Side-chain edits in a nanobody directed at fmp46

The site on fmp46, a putative mitochondrial redox protein from Schizosaccharomyces, posed a problem of mixed chemistry. Its helices presented leucine, valine and tyrosine side chains, while lysines, arginines and polar loop residues lay around them. A binder had to cover the hydrophobic surface while accommodating the charges and hydrogen-bonding groups beside it. All structures and binding effects described here were computed, not measured.

Target sequence: MFGLTTKRILTLFTKKRQTLVEQKLTEYMIAGEKTDNQMLHFKLQVETATPTLDQLNIMLSNIGKDKSDLLVAGATSIEDALTKYQHDNQLFRRPCLVDWDKGKVSPYSILLQTRDFSKLL

Starting nanobody (VHH) sequence: EVQLVESGGGVVQPGGSLRLSCVASRITVSRYPMAWYRQTPGNQRDWLATIYINGGTDYADSVKGRFTVSRDNAKNTVYLQMNSLRPEDTALYYCRDELYDYWGQGTLVTVSS

The predicted pose of the binder on its target:
């Protein structure tokens, strides 16, 4: 019975005190959530807490072992990222957009490439 | 530790030009959106310009056409070219990493006749 009508969930991990570029990105994502477009039919969670270890492990697995530094600063592997994160969770790089259903992780370097956010969704 | 160090401030006459520099250490300026802000006494810091990771730029209306943000990746430095300066441009100018919220110490620009 569970999950029969659930929208896909996008989580935008962002700082509690956002920079201007994070604010612009967040506003764009909120506007996309309100759009009656089936390709953009999602529920947005704006999350100011850093991910749980389970979430981070999923994100690291999905982004790929060679890209762990894009999620946790200085990380050389998934195991190194988890270890560094447990010592200092502020090493988690924000913003980061996660599509949990598709397993797509969009790190800051993708999200903040340009001022034009139209290519992110 | 991350450091952003602004320089190039000074006293200029109205209509003059200055180029500000922001040298970064412990971060690579091309991997983050980098921005310039300014602050006058008793006011919040005002955003002026951003250079994005791909080199694209954006400007506040008050400085558009007069100020140009750029960077030199080899020197790990962000610049603000300020032309046609006006007395209202008198402020402390700050460089900022728009992702991790690091700020420089500021460089003072005074525009007076």
């Amino acid at each position: 019975m569970f999950g029969l009508t659930t929208k896909r969930i996008l989580t935008l991990f962002t700082k509690k005190r956002q920079t201007l570029v994070e604010q612009k990105l967040t506003e764009y994502m909120i506007a996309g959530e309100k759009t009656d477009n089936q390709m953009l039919h999602f529920k947005l969670q704006v999350e100011t807490a850093t991910p749980t270890l389970d979430q981070l492990n999923i994100m690291l697995s999905n982004i790929g072992k060679d890209k762990s530094d894009l999620l946790v600063a200085g990380a050389t592997s998934i195991e190194d990222a988890l270890t560094k994160y447990q010592h200092d969770n502020q090493l988690f790089r924000r913003p980061c957009l996660v599509d949990w259903d598709k397993g797509k992780v969009s790190p800051y370097s993708i999200l903040l490439q340009t001022r034009d956010f139209s290519k992110l969704l | 530790e991350v450091q952003l160090v602004e320089s190039g401030g000074g006293v200029v006459q109205p209509g003059g030009s200055l180029r500000l520099s922001c040298v970064a250490s412990r971060i690579t300026v091309s991997r983050y959106p980098m921005a310039w802000y300014r602050q006058t006494p008793g006011n919040q810091r005002d955003w002026l310009a951003t250079i994005y990771i791909n080199g694209g730029t954006d400007y506040a209306d008050s400085v558009k056409g007069r100020f140009t943000v750029s960077r030199d990746n080899a020197k790990n430095t962000v610049y603000l070219q300020m032309n046609s300066l006006r007395p209202e441009d008198t402020a402390l100018y700050y460089c900022r990493d728009e992702l991790y919220d690091y700020w420089g110490q500021g460089t003072l620009v005074t525009v007076s006749s």

Residues were numbered sequentially along each chain, without an antibody numbering scheme. Each variant was made from, and compared with, the best design up to that point, called the parent.

When L99P was introduced into the starting design, predicted binding declined. In CDR3, L99 had rested against target Y108 and formed a backbone hydrogen bond with target K15. The variant had no reliably modelled binding arrangement. Proline restricts the backbone and lacks an amide hydrogen, so it may have disturbed the loop geometry behind both contacts.

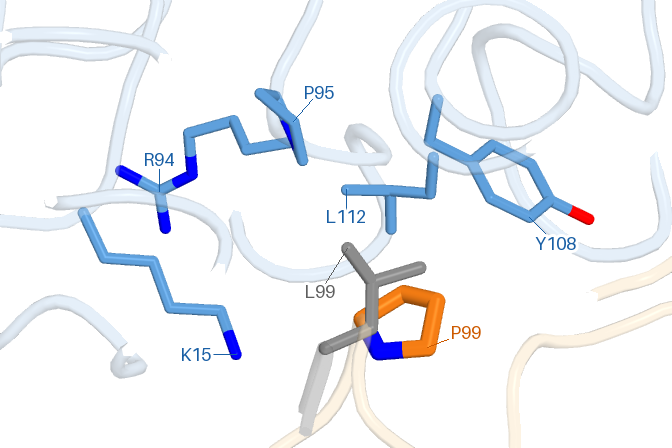
L99P near target K15, Y108 and L112, with the old side chain in gray, the new one in orange and target residues in blue. Here and below, any dashes link polar atoms that lie close in one sampled model; the text goes by what most predictions agree on, which may be fewer bonds.

Predicted binding, given E98F, dropped. The CDR3 glutamate had lain against target V21, with its backbone hydrogen-bonded to target T19. The variant could not be placed with certainty. Although phenylalanine might seem a good partner for valine, its ring was possibly too bulky here and offered no hydrogen-bonding group.

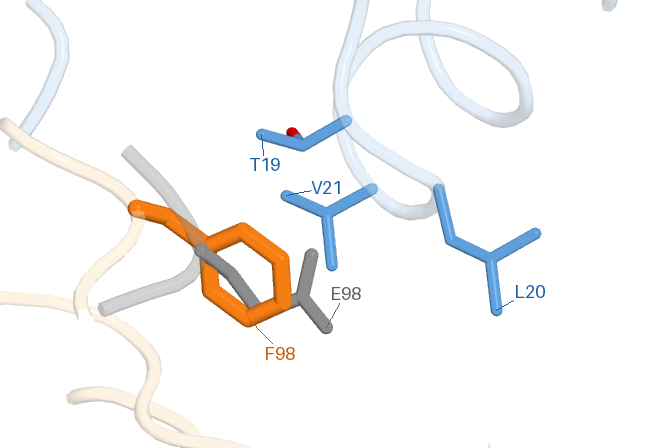
E98F overlaid on the parent's pose, near target T19, L20 and V21.

P33S/I53Y yielded a binder predicted to grip the target less firmly than the parent. P33 in CDR1 had contacted target V21 and L112, and I53 in CDR2 had contacted target S109, L112 and Q113. The pair thus changed two nonpolar side chains sharing the same target leucine. No dependable complex emerged, and this variant could not separate the two effects.

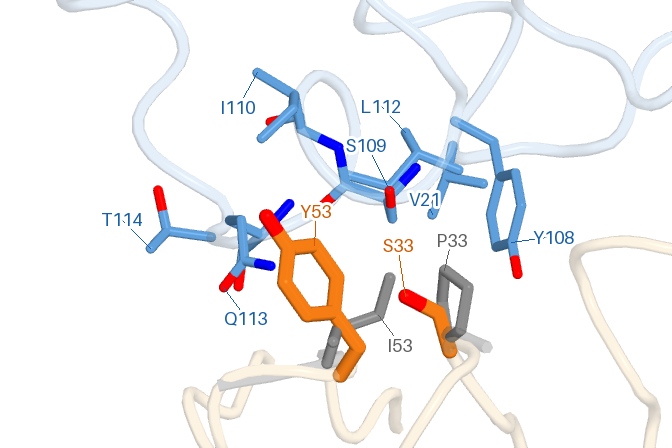
P33S/I53Y overlaid on the parent's pose, near target V21, S109, L112 and Q113.

Following I53Y alone, the binder was expected to bind less tightly, and its position was again uncertain. The tyrosine was therefore unfavorable even with P33 intact. A long, flat ring probably fitted the surface around target L112 less well than the compact, branched isoleucine.

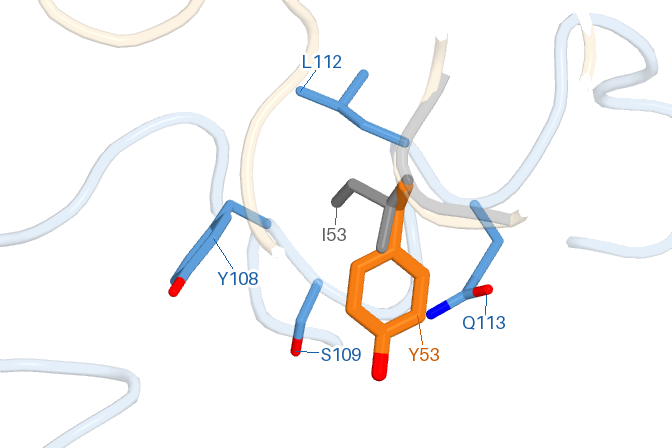
I53Y overlaid on the parent's pose, near target Y108, S109, L112 and Q113.

When R96N/E98W was introduced, modelled binding declined. Both CDR3 residues had met target T19, R96 by close contact and E98 through its backbone. The new contacts could not be established. A poor fit for tryptophan would agree with the phenylalanine result at position 98, but the asparagine may also have contributed.

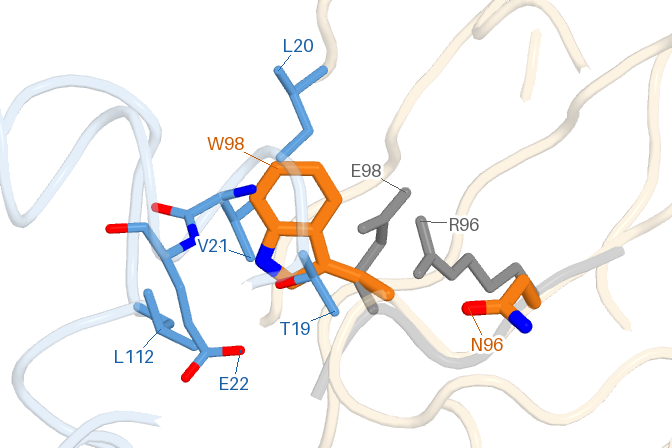
R96N/E98W overlaid on the parent's pose, near target T19, L20 and V21.

With Y52Q, computed binding dropped. The CDR2 tyrosine had spanned target V21, T114 and R115, linking two stretches far apart in sequence. The variant did not settle into a well-defined complex. Flexible, polar glutamine presumably could not replace the broad ring surface, which suits both a valine and the side of an arginine.

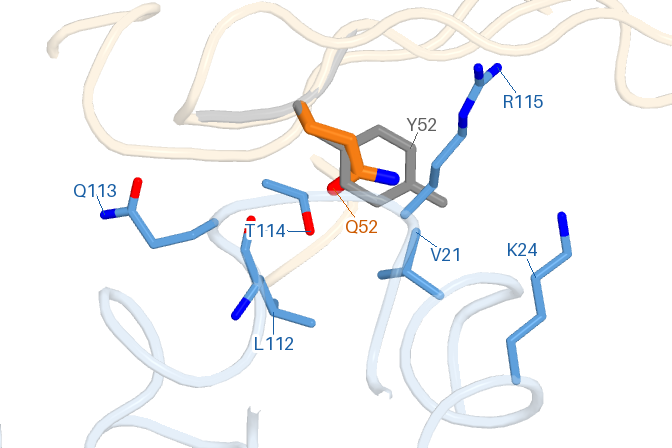
Y52Q overlaid on the parent's pose, near target V21, T114 and R115.

I53T gave a binder predicted to hold the target less firmly, with no trustworthy placement. Threonine keeps the branching of isoleucine but is smaller and more polar. Taken with I53Y, this suggested that the contact with target S109, L112 and Q113 depended on both the size and the aliphatic character of the side chain.

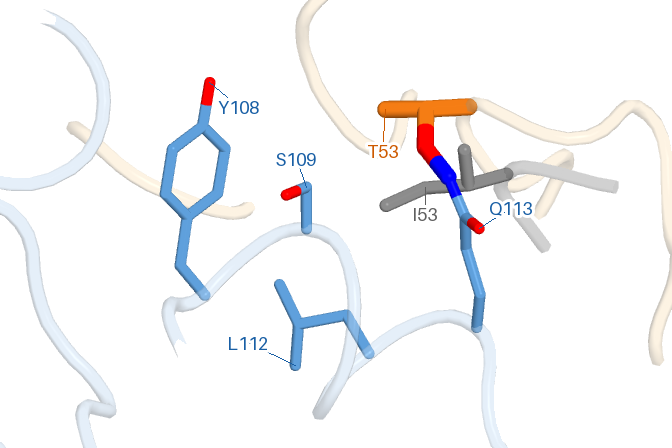
I53T near target Y108, S109, L112 and Q113.

Following R31N/R96H, the binder was predicted to bind far more tightly. R31 in CDR1 had formed a salt bridge with target D69 and a hydrogen bond with target Y108, but it also sat close to the like charge of target R93. N31 gave up these interactions and only grazed Y108. H96 kept the contact with target T19, and binder E98 gained a hydrogen bond to the backbone of target V21. Removing two arginines plausibly eased repulsion from a site rich in basic residues, although neither edit could be credited alone. This variant became the parent.

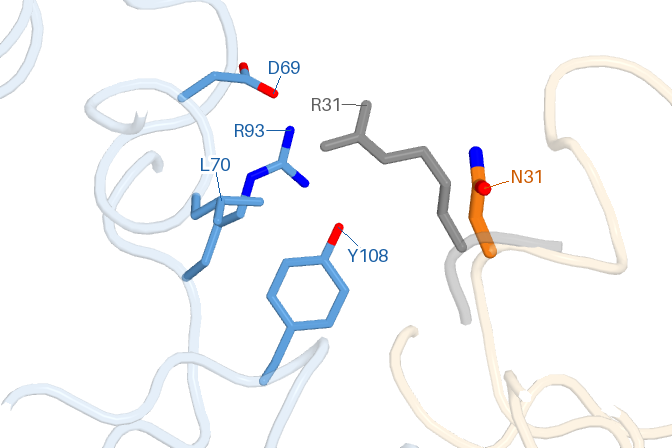
R31N near target D69, L70, R93 and Y108.

When G56S was introduced, predicted binding improved. The CDR2 glycine had made no persistent contact, and the serine only brushed target Q113, T114 and R115. Nearby, binder I53 gained a hydrogen bond between its backbone and that of target Q113. Serine allows fewer backbone conformations than glycine, so the benefit may have come from steadying CDR2 against the target loop. The edit was carried forward.

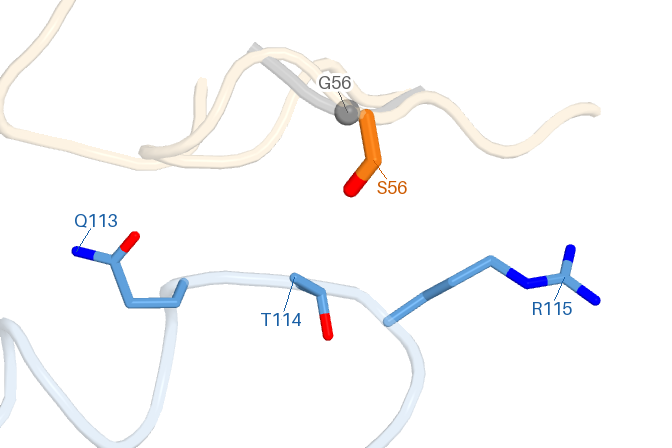
G56S near target Q113, T114 and R115.

Modelled binding, given Y32L, rose. The CDR1 tyrosine had lain against target Y108, whereas the leucine made no lasting contact with the target. The contacts did not explain the gain, though they showed that this aromatic pairing was dispensable. Y32L joined R31N, R96H and G56S in the parent.

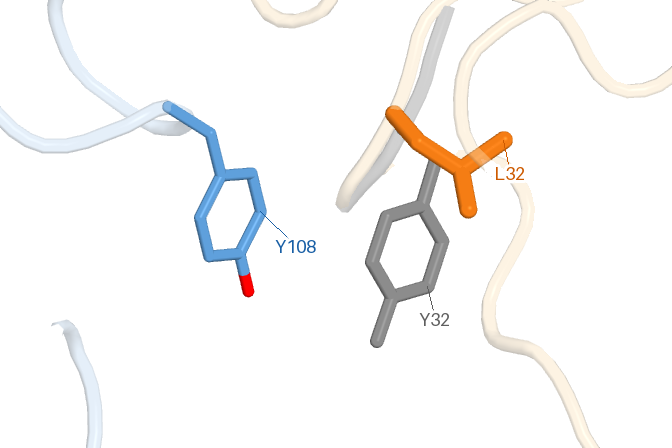
Y32L near target Y108.

Y52N/E98T yielded a binder predicted to grip the target far less firmly. In the current parent, Y52 contacted target V21, Q113, T114 and R115. E98 lay against target T19 and V21, retained its backbone bond to T19, and hydrogen-bonded to the backbone of L20 and V21. The variant's binding mode was unresolved. Asparagine lacked the ring and threonine probably lacked the reach to maintain these contacts, but their shares of the loss were unknown.

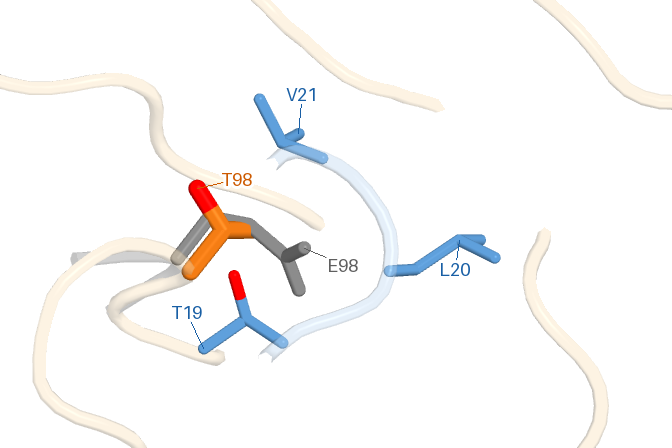
E98T overlaid on the parent's pose, near target T19, L20 and V21.

Following Y52V/I53Q, the binder was expected to bind much less tightly. Besides its nonpolar contacts, I53 by now made backbone hydrogen bonds with the backbone of target L112 and Q113. The pair shrank the ring at position 52 and placed a polar amide at position 53, and no reliable arrangement was found. Either change could have loosened CDR2, in keeping with the earlier single edits at these positions.

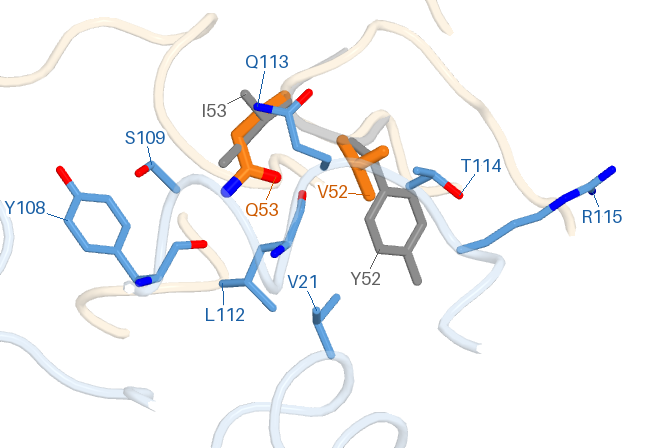
Y52V/I53Q overlaid on the parent's pose, near target V21, L112, Q113 and R115.

When D58E was introduced, predicted binding held steady. The CDR2 aspartate had formed salt bridges with target K24 and R115. The longer glutamate kept the bridge to K24 and still lay against R115, but no longer paired with its charge. Either acid apparently suited this basic patch, and the parent retained D58.

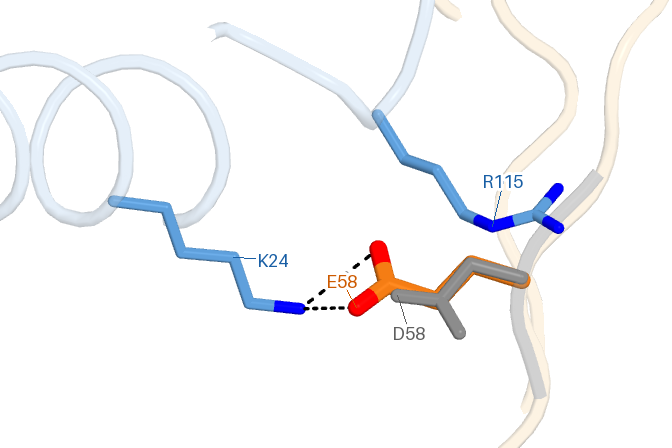
D58E near target K24 and R115.

With S56P/L99A, computed binding dropped sharply. S56 had only skimmed the target's Q113 to R115 loop, while L99 had contacted target Y108 and K15. The variant could not be positioned reliably. Proline may have distorted CDR2, and alanine removed most of the side chain that met Y108, so either edit could have been responsible.

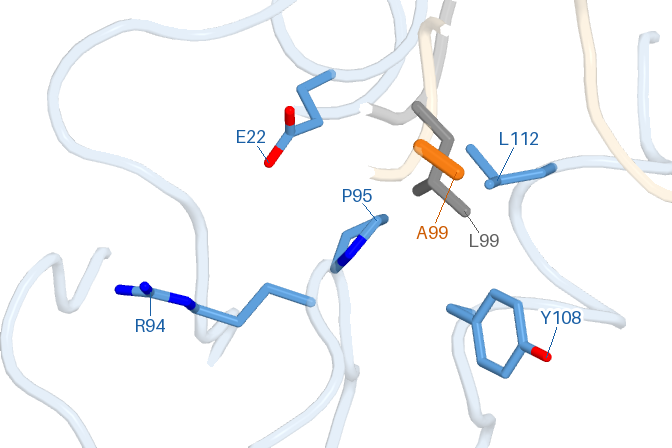
L99A near target R94, P95, Y108 and L112.

N31D gave a binder predicted to hold the target about as firmly as the parent. Like the asparagine, the aspartate made only glancing contact with target Y108. A negative charge might have been expected to attract target R93, but no salt bridge appeared, perhaps because the side chain was too short. N31 was retained.

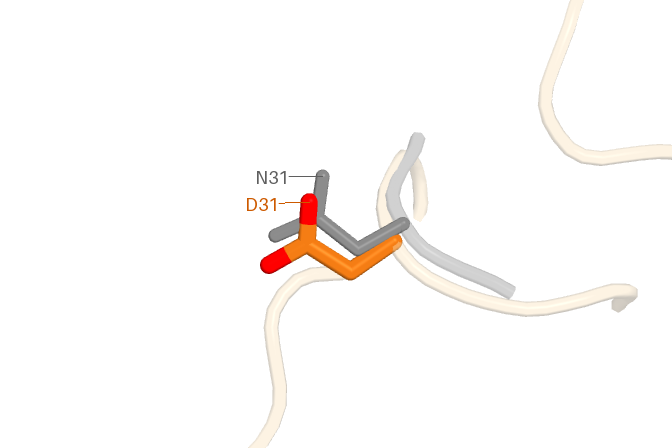
N31D, with no target residue close enough to be drawn.

Following L99P/D101N, the binder was predicted to bind far less tightly. The pair altered the CDR3 leucine that met target K15 and Y108 and neutralized an aspartate lying against target T19. The resulting complex was poorly defined. Proline at position 99 had already been unfavorable alone in the starting design, so the loss said little about the charge at position 101.

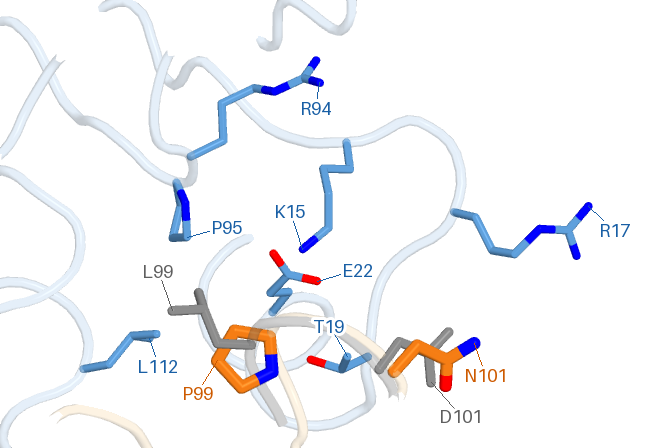
L99P/D101N overlaid on the parent's pose, near target K15, R17 and T19.

When I53S/E98Y was introduced, modelled binding declined steeply, and the variant's contacts could not be assigned. Serine removed most of the nonpolar surface that I53 had presented to target L112. Tyrosine replaced the carboxylate that had hydrogen-bonded to the backbone of target L20 and V21. Both changes resembled earlier unfavorable edits, but neither was isolated here.

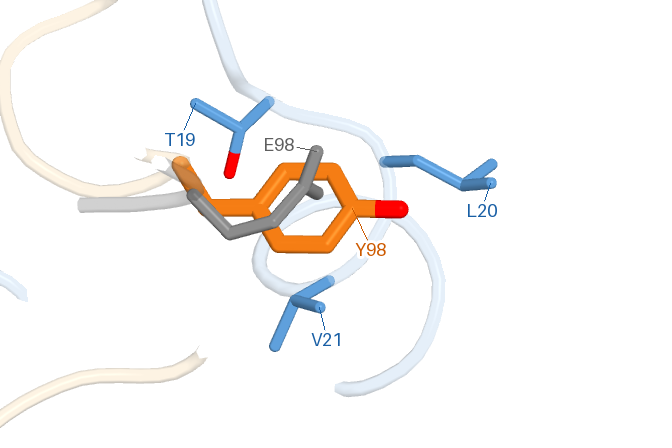
E98Y overlaid on the parent's pose, near target T19, L20 and V21.

Predicted binding, given P33T/Y52Q, dropped by a large margin. P33 and Y52 had both contacted target V21, with the proline also reaching L112 and the tyrosine reaching the Q113 to R115 loop. No clear binding mode remained. Two polar replacements probably covered V21 poorly, although Y52Q had been unfavorable by itself and the effect of P33T stayed uncertain.

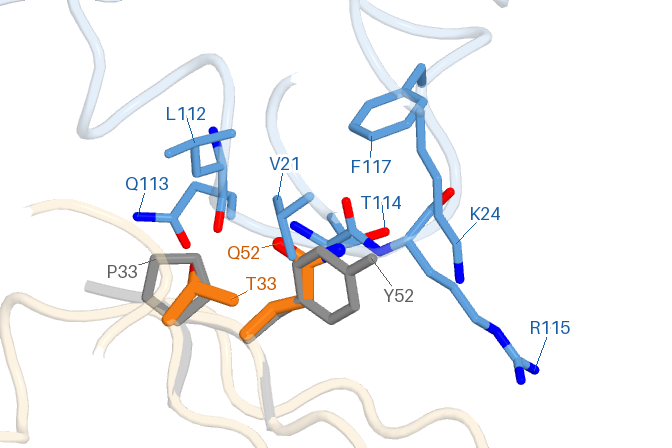
P33T/Y52Q overlaid on the parent's pose, near target V21, L112, T114 and R115.

L32S/N54D yielded a binder predicted to grip the target less firmly. Neither residue at position 32 made steady contact. In CDR2, D54 preserved the asparagine's backbone bond with target Q113 and its contacts with Q113 and T114, and added a hydrogen bond to T114. Binder S56 gained contact with target R115 and a hydrogen bond to its backbone, and binder L99 reached target L112. However, Y52 lost contact with target Q113, and I53 lost both its contact with target S109 and its backbone bond with L112. These losses may have outweighed the gains, though the shift could not be traced to one edit.

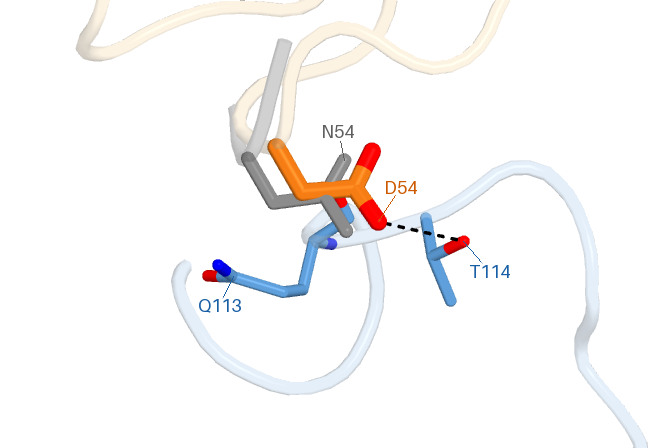
N54D near target Q113 and T114.

The best design overall carried R31N/Y32L/G56S/R96H. It was predicted to bind far better than the starting nanobody, and its interface was modelled with confidence.

Final sequence: EVQLVESGGGVVQPGGSLRLSCVASRITVSNLPMAWYRQTPGNQRDWLATIYINGSTDYADSVKGRFTVSRDNAKNTVYLQMNSLRPEDTALYYCHDELYDYWGQGTLVTVSS

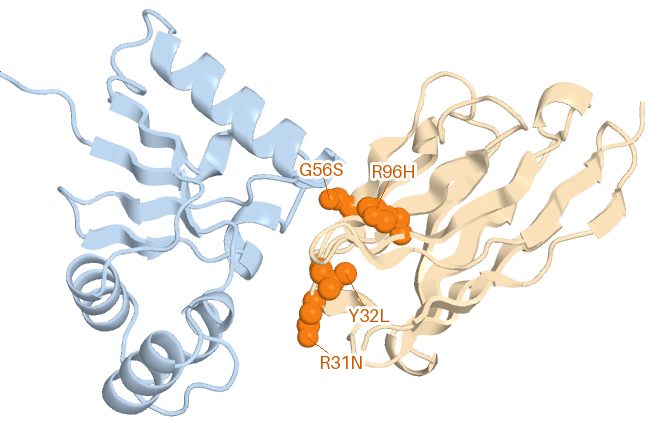
The final complex, with the target in pale blue, the binder in pale orange and the side chains that differ from the start as orange spheres.

The predictions favored a binder that covered target V21 and L112 with closely fitting side chains: an aromatic ring at position 52, a branched aliphatic residue at 53, and proline at 33, although that proline was never edited alone. In CDR3 they favored glutamate at 98, able to hydrogen-bond to the backbone of target L20 and V21, and leucine at 99 against target Y108. Backbone bonds from binder I53, N54 and T57 ran along the target's L112 to R115 stretch, with serine preferred to glycine at 56 and either acid accepted at 58 beside target K24. Framework W47 against target L20 and binder Y100 bonded to target R93 completed the interface but were untested.

At the margins, the predictions favored leucine over tyrosine at 32 and, as a pair, a short polar residue at 31 with histidine at 96 in place of two arginines. They argued against aromatic rings at 53 or 98, smaller or polar replacements at 52 or 53, proline at 99, and probably positive charge close to target R93.